# Side-chain swaps in a minibinder against a Gammaproteobacteria restriction endonuclease

The starting design was a 63-residue minibinder that laid two helices against the target, a restriction endonuclease from a Gammaproteobacteria bacterium.

Target: MTFPDERAFETHLRNIIASDITSETPKVYALDHKTIGDIVIARDGASPALFFLEVKYFQSSKGRLGVGTGAGGGIQPEILKRGPAYLETHLRWAFASDHHNPDEYWLATSDVVRQFIAGGGIGKKQNNIQERILRDHSSIDQAQLVDELKRWLLV

Starting design: MSKEFAKEQIEIIKIVMRIIKEEIKELKKSGNEDDKEEIEILEDLLKILKKLLKKVEKQMKKQ

Computed backbone of the complex, before any changes:
Amino acid sequence: MTFPDERAFETHLRNIIASDITSETPKVYALDHKTIGDIVIARDGASPALFFLEVKYFQSSKGRLGVGTGAGGGIQPEILKRGPAYLETHLRWAFASDHHNPDEYWLATSDVVRQFIAGGGIGKKQNNIQERILRDHSSIDQAQLVDELKRWLLV
Amino acid sequence: MSKEFAKEQIEIIKIVMRIIKEEIKELKKSGNEDDKEEIEILEDLLKILKKLLKKVEKQMKKQ
Repeated sequence: MTFPDERAFETHLRNIIASDITSETPKVYALDHKTIGDIVIARDGASPALFFLEVKYFQSSKGRLGVGTGAGGGIQPEILKRGPAYLETHLRWAFASDHHNPDEYWLATSDVVRQFIAGGGIGKKQNNIQERILRDHSSIDQAQLVDELKRWLLV
Repeated sequence: MSKEFAKEQIEIIKIVMRIIKEEIKELKKSGNEDDKEEIEILEDLLKILKKLLKKVEKQMKKQ
């Protein structure tokens, strides 16, 4: 699906979580709140927890996207301070673009995002990702995206 | 859930709740009527987090 902007892609992800995942047990709530990050996800049920989903959308008029220092995105520093093991479990990045196949997504951990940065060089400007780096990695369709989100959130 | 995992969730939920409470305070301090809807959203989120925190704390005690 092609989106007009990153906000629309973010809304699409919240709708997937609300419709395709939240109907499952344990229950999951996608909380749209920019103060904390892009999407804050509260998992209820037998193993209550918080998760964070950062969203990036490549638009044809833009060549690079910022991912923040250390691939932390817009996540609050106090959360980032929990460290790599926590972030590997509790943080994911979702990518799409306006000029790939409409049903093409990437879902990545912080470690994978840091590898994308390293593949484009190291330095201050390497807090940005060029879209072509994502094209060197396997994308997934929407059915696969839903399955990966379930594997992440409903464990 | 493990006791270690539960303790981490309690800490994170409390951090997120503090950040939201601070944002609500700043929005109310400005007195901008355009922020009323945002404050309501933040207050609803805070209610969800309070319930989640109590549930994690209760589950940690069962172990």

Helix 1 covered the target's I36, L50, F52 and Y86 and formed salt bridges with its E78 and R82. Helix 2 ran past the target's L31, H33, D44 and P48. Each variant was compared with the template, the best design up to that point. All structures and binding effects described here were computed, and none was measured.

## 1. I12F, I15F and V16L

In helix 1, I12 touched target L50, F52, R82 and Y86, I15 touched target E78, and V16 touched target I36, L50 and F52. The variant was predicted to bind far worse and was dropped. It had no reliable pose. The combined bulk may have overfilled the interface.

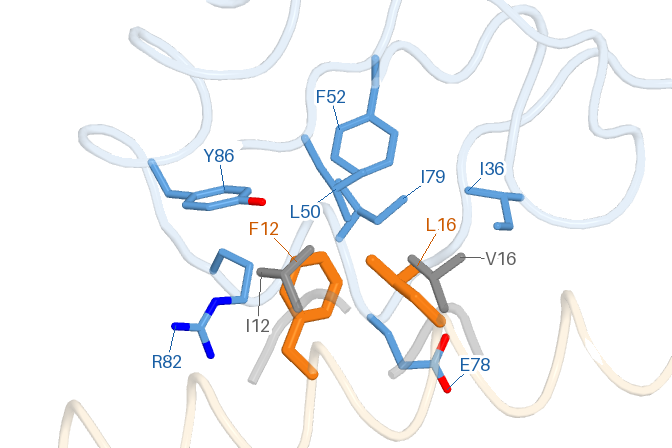
I12F and V16L near target I36, L50, F52 and Y86, with old side chains gray, new ones orange and target residues blue. Each close-up shows one of several predicted models, with close polar atoms joined by dashes; some don't hold up in repeat predictions, and the text doesn't count them.

## 2. E23R

E23, in helix 1, rested against target T35. The swap produced essentially unaltered predicted binding and was not kept. Arginine retained that contact but lay near the like-charged target K34, and the binder's R18 lost its salt bridge to target E78.

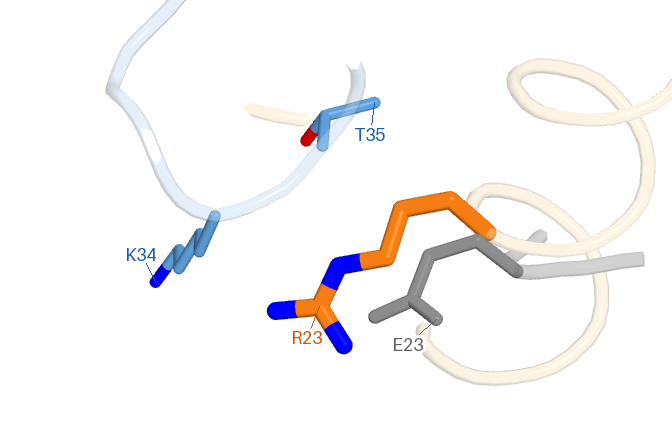
E23R beside target K34 and T35.

## 3. Q9G

Q9, in helix 1, touched target A49 and hydrogen-bonded to target H90 and the L50 backbone. In the computational screen, Q9G weakened binding, and the template stood. Glycine only grazed target Y86. Removing the side chain probably left a gap, and glycine also tends to destabilize helices.

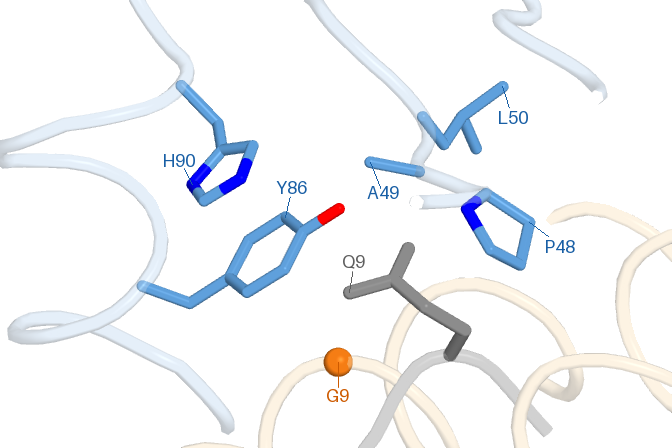
Q9G near target A49, L50, Y86 and H90.

## 4. Q9Y and E23S

This variant replaced both Q9, with its hydrogen bonds to target L50 and H90, and E23, next to target T35. When it was modeled, the complex was greatly destabilized, and the swaps were discarded. No dependable pose emerged. Tyrosine may have been too large, although neither swap was tried alone.

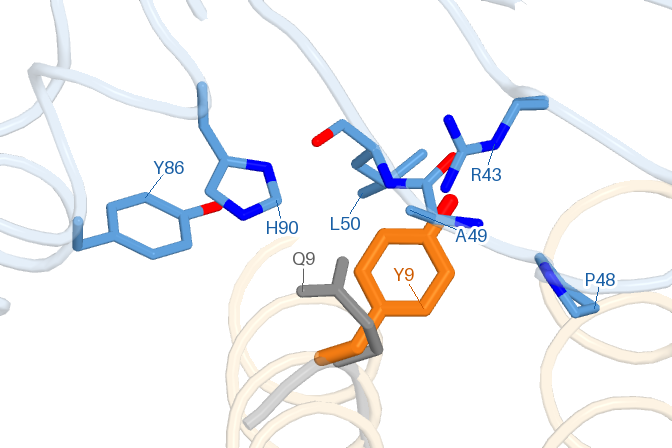
Q9Y laid onto the template's pose, near target A49, L50, Y86 and H90.

## 5. Q9M, E11D and Q59I

Alongside Q9, these swaps replaced E11 in helix 1, salt-bridged to target R82, and Q59 in helix 2, against target P48. The variant was predicted to bind about equally and was not adopted. M9 packed against target P48, A49 and Y86, D11 touched R82 without a salt bridge, and I59 stayed on P48. New packing may have offset the lost polar bonds.

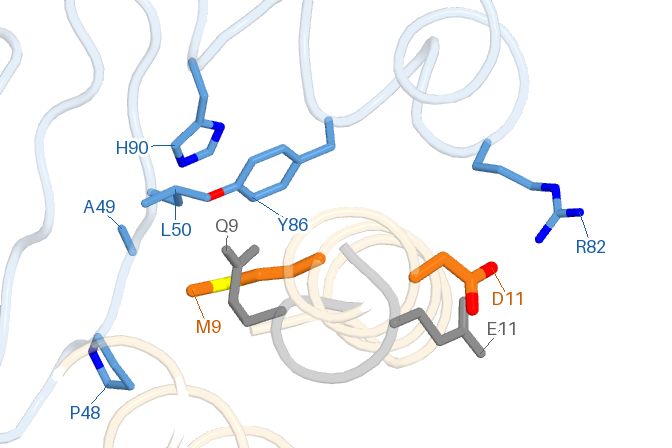
Q9M and E11D near target P48, A49, R82 and Y86.

## 6. E8Q

E8, in helix 1, lay against target Y86. The swap produced tighter predicted binding, and this variant became the template. Glutamine made the same contact, so the contacts did not explain the gain. Shedding a charge beside the aromatic ring may have helped in this setting.

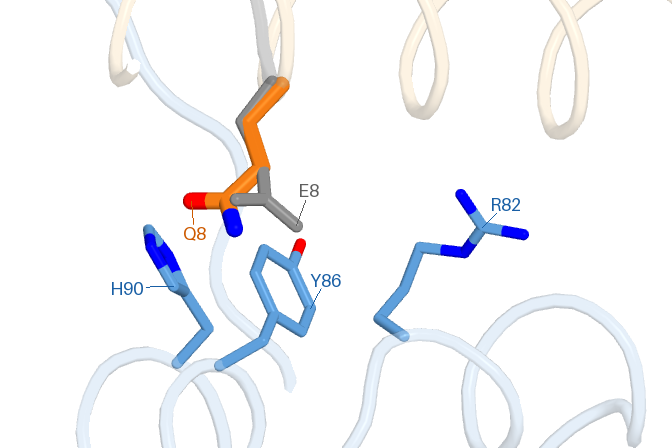
E8Q near target R82, Y86 and H90.

## 7. Q9L, E38R and L52I

Q9 touched target A49 and bonded to the L50 backbone. In helix 2, E38 grazed target H33, and L52 sat on target A42 and D44. The screen predicted much weaker binding, and the variant was dropped. L9 packed against target A49, L50 and Y86, but R38 found no stable partner and I52 made only glancing contacts. Looser packing at position 52 was one possible cause.

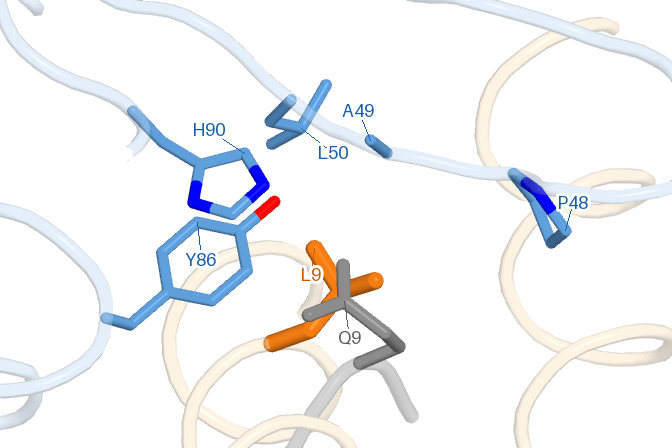
Q9L near target A49, L50 and Y86.

## 8. E11R and I12L

E11 paired with target R82, while I12 nestled among target L50, F52, R82 and Y86. The modeled complex was strongly destabilized, so the template was retained. The variant could not be placed with confidence. Repulsion between R11 and target R82, a poor fit of leucine, or both could have been responsible.

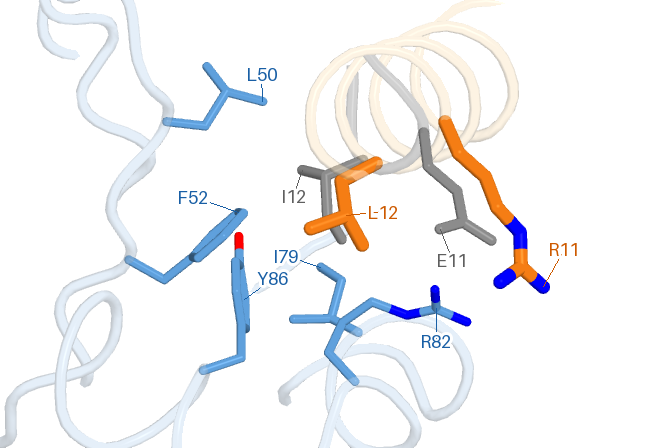
E11R and I12L laid onto the template's pose, near target L50, F52, R82 and Y86.

## 9. M1E and I48M

The binder's N-terminal M1 touched target S47 and P48, and I48 in helix 2 brushed target Y29 and A42. The variant was expected to bind far worse and was set aside. E1 made no lasting contact, M48 reached target K27, and the binder's V16 left target F52. Lost nonpolar packing may have contributed.

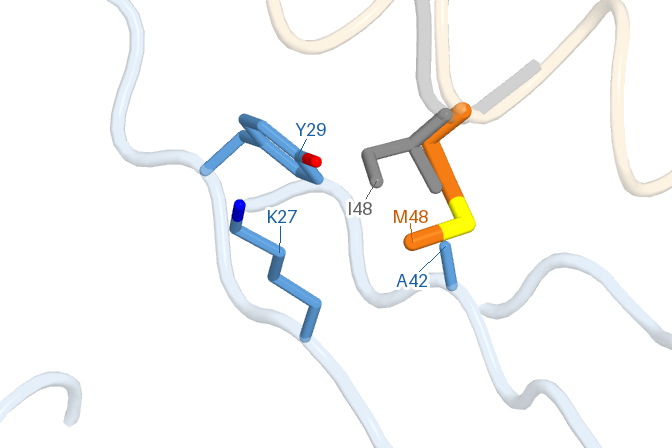
I48M near target K27, Y29 and A42.

## 10. E38F

E38 made only slight contact with target H33. The swap produced much weaker predicted binding and was discarded. With no credible pose, the contacts offered no explanation, though this position beside a largely polar target loop may suit charged side chains better than an aromatic ring.

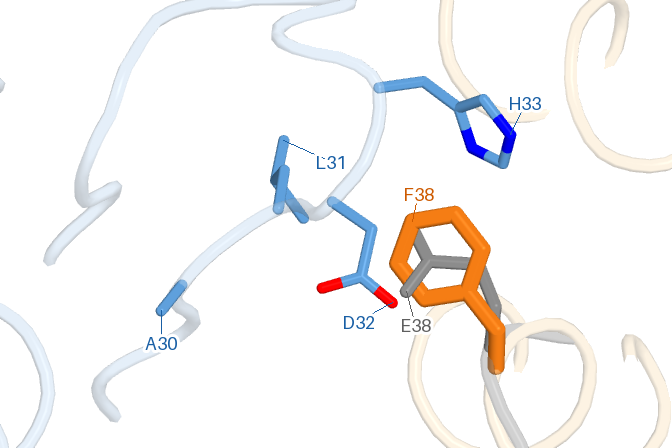
E38F laid onto the template's pose, near target L31, D32 and H33.

## 11. F5E, Q9L and E38R

F5, in helix 1, touched target A49 and H90, Q9 engaged target A49 and L50, and E38 skimmed target H33. The screen predicted stronger binding, and all three swaps entered the template.

E5 lightly touched target Y86 and T89, L9 packed against Y86, and R38 skirted the target loop from A30 to H33. The binder's Q8 gained contact with target G83 and a hydrogen bond to the A85 backbone, suggesting that helix 1 had reseated. Variant 7 also carried Q9L and E38R, so their effect apparently depended on having E5, keeping L52, or both.

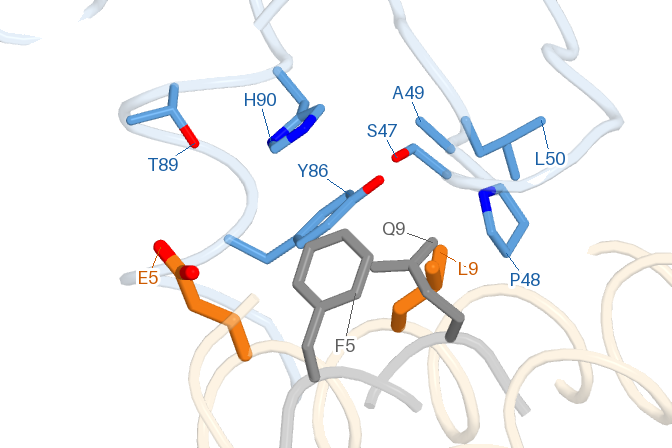
F5E and Q9L near target A49, Y86, T89 and H90.

## 12. Q8E

Q8 now touched target G83 and A85 and hydrogen-bonded to the A85 and Y86 backbone. When this reversion was modeled, the complex was about as stable, and Q8 was kept. Glutamate preserved both backbone bonds, which may explain why glutamine's earlier advantage did not recur.

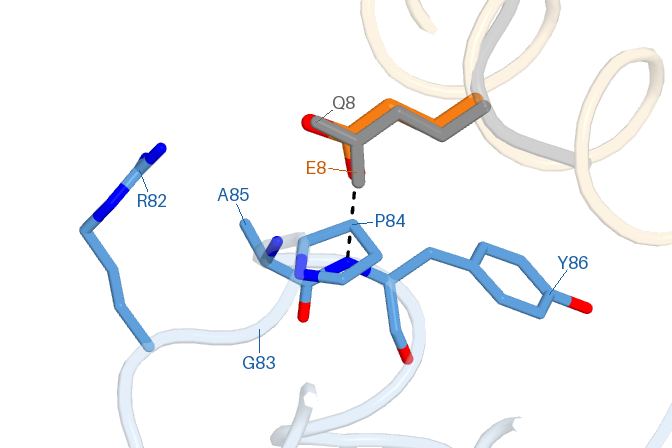
Q8E near target G83, P84, A85 and Y86.

## 13. D44I

The binder's own D44, in helix 2, touched and hydrogen-bonded to target Y29. The variant was predicted to bind worse and was not retained. Isoleucine cannot form that bond and held no steady contact, and the binder's L45 also left Y29. This edge of the interface probably loosened.

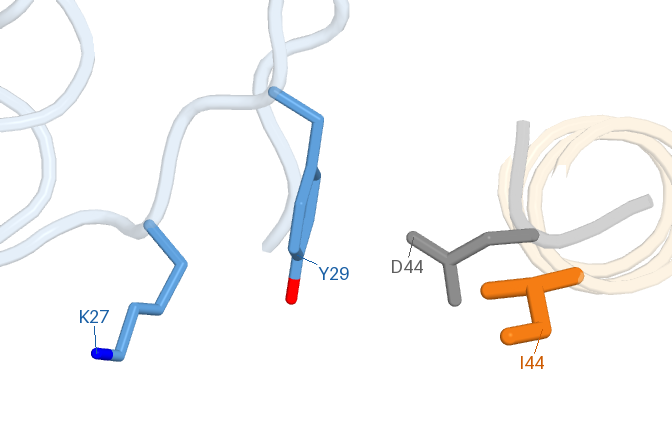
Binder swap D44I near target K27 and Y29.

## 14. E5I

E5 lightly touched target Y86 and T89. The swap produced far weaker predicted binding, and E5 stayed. Isoleucine packed against target A85 and Y86, but the binder's Q8 lost its hold on A85 and I12 left target G83. The added packing may have displaced helix 1 from a better seat.

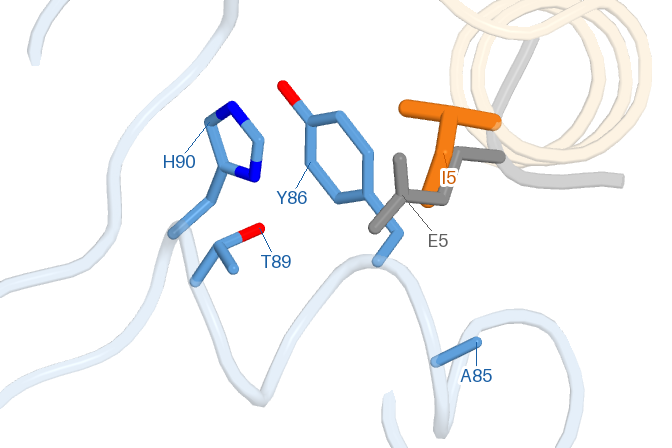
E5I near target A85, Y86, T89 and H90.

## 15. E5I, L9V and I12A

E5 grazed target Y86 and T89, L9 lay on Y86, and I12 was surrounded by target F52, I79, G83, Y86 and L87. The screen predicted greatly weakened binding, and the variant was dropped. No trustworthy pose was found. The smaller side chains at 9 and 12 may have left cavities, but E5I alone had already caused a large predicted loss.

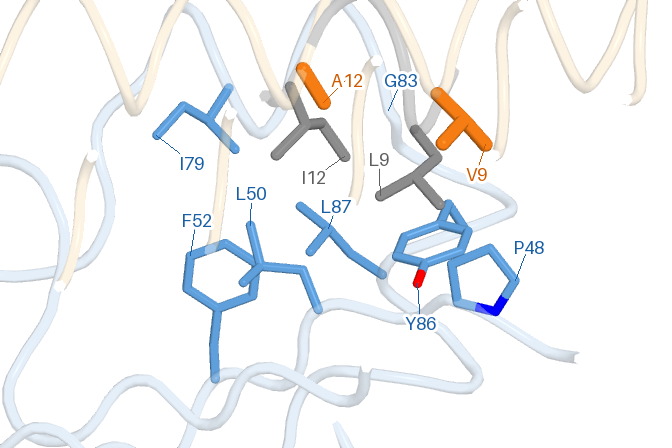
L9V and I12A laid onto the template's pose, near target F52, I79, Y86 and L87.

## 16. L45Y and K51R

In helix 2, L45 touched target Y29 and L31, and K51 formed a salt bridge with target D44. The modeled complex was stabilized, and both swaps joined the template. Y45 packed against target L31 and D32 and hydrogen-bonded to the D32 backbone, while R51 kept the salt bridge and added packing. Either could have anchored helix 2 more firmly, even though the binder's D44 lost its bond to target Y29.

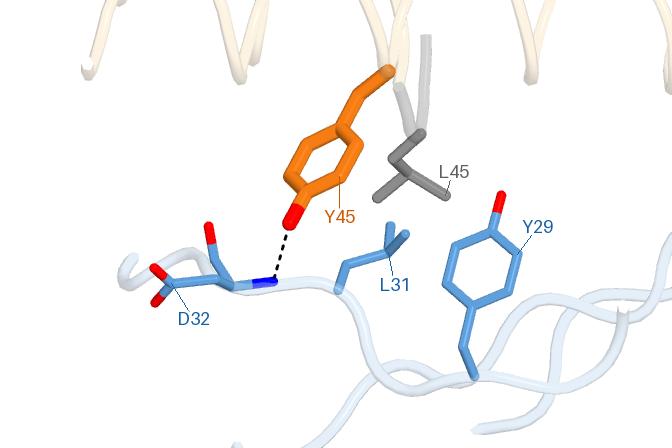
L45Y near target Y29, L31 and D32.

## 17. I12F

I12 occupied the pocket lined by target F52, I79, G83, Y86 and L87. The variant was predicted to bind worse, and isoleucine was retained. Phenylalanine kept those neighbors and reached target R82, but the binder's M1 and E5 lost their target contacts. The larger ring may have nudged the start of helix 1 away.

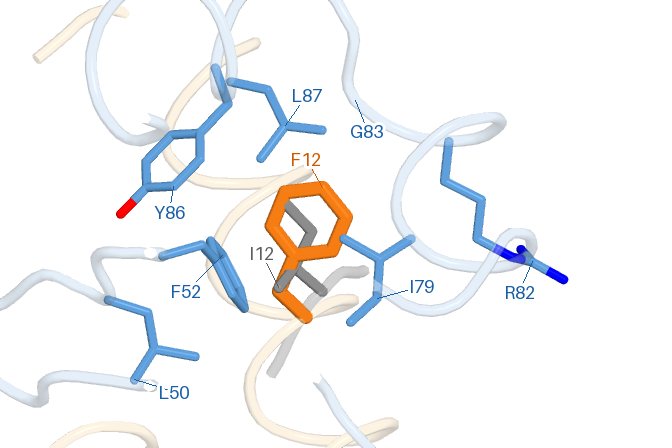
I12F among target F52, I79, R82, Y86 and L87.

## What the predictions favor

Variant 16 was the best design, carrying F5E, E8Q, Q9L, E38R, L45Y and K51R. It had a confidently modeled interface and far better predicted binding than the start.

Final design: MSKEEAKQLIEIIKIVMRIIKEEIKELKKSGNEDDKERIEILEDYLKILKRLLKKVEKQMKKQ

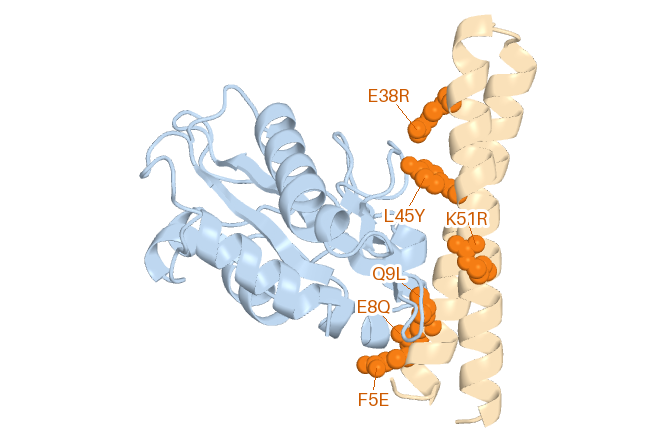
The final complex, with the target pale blue, the binder pale orange and side chains that differ from the start as orange spheres.

The predictions favor an aliphatic face on helix 1, with I12 in the pocket beside target F52 and Y86, L9 and I13 on target L50, and V16, I19 and I20 on target I36. Polar residues flank it: E5 lies by target A85, glutamine or glutamate at 8 bonds to the A85 and Y86 backbone, and R18 pairs with target E78. On helix 2, the favored design bonds R38 and Y45 to the target's D32 backbone, sets R51 and K55 against target D44, and packs L52 and V56 on target P48. Several of these residues were introduced together or never varied, so their individual worth is uncertain.

The predictions argue against isoleucine at binder positions 5 and 44, glycine at 9, and phenylalanine at 12 or 38. Every variant that replaced I12 fared worse. Added nonpolar contact did not by itself improve predicted binding, and the way each helix sat appeared to matter more.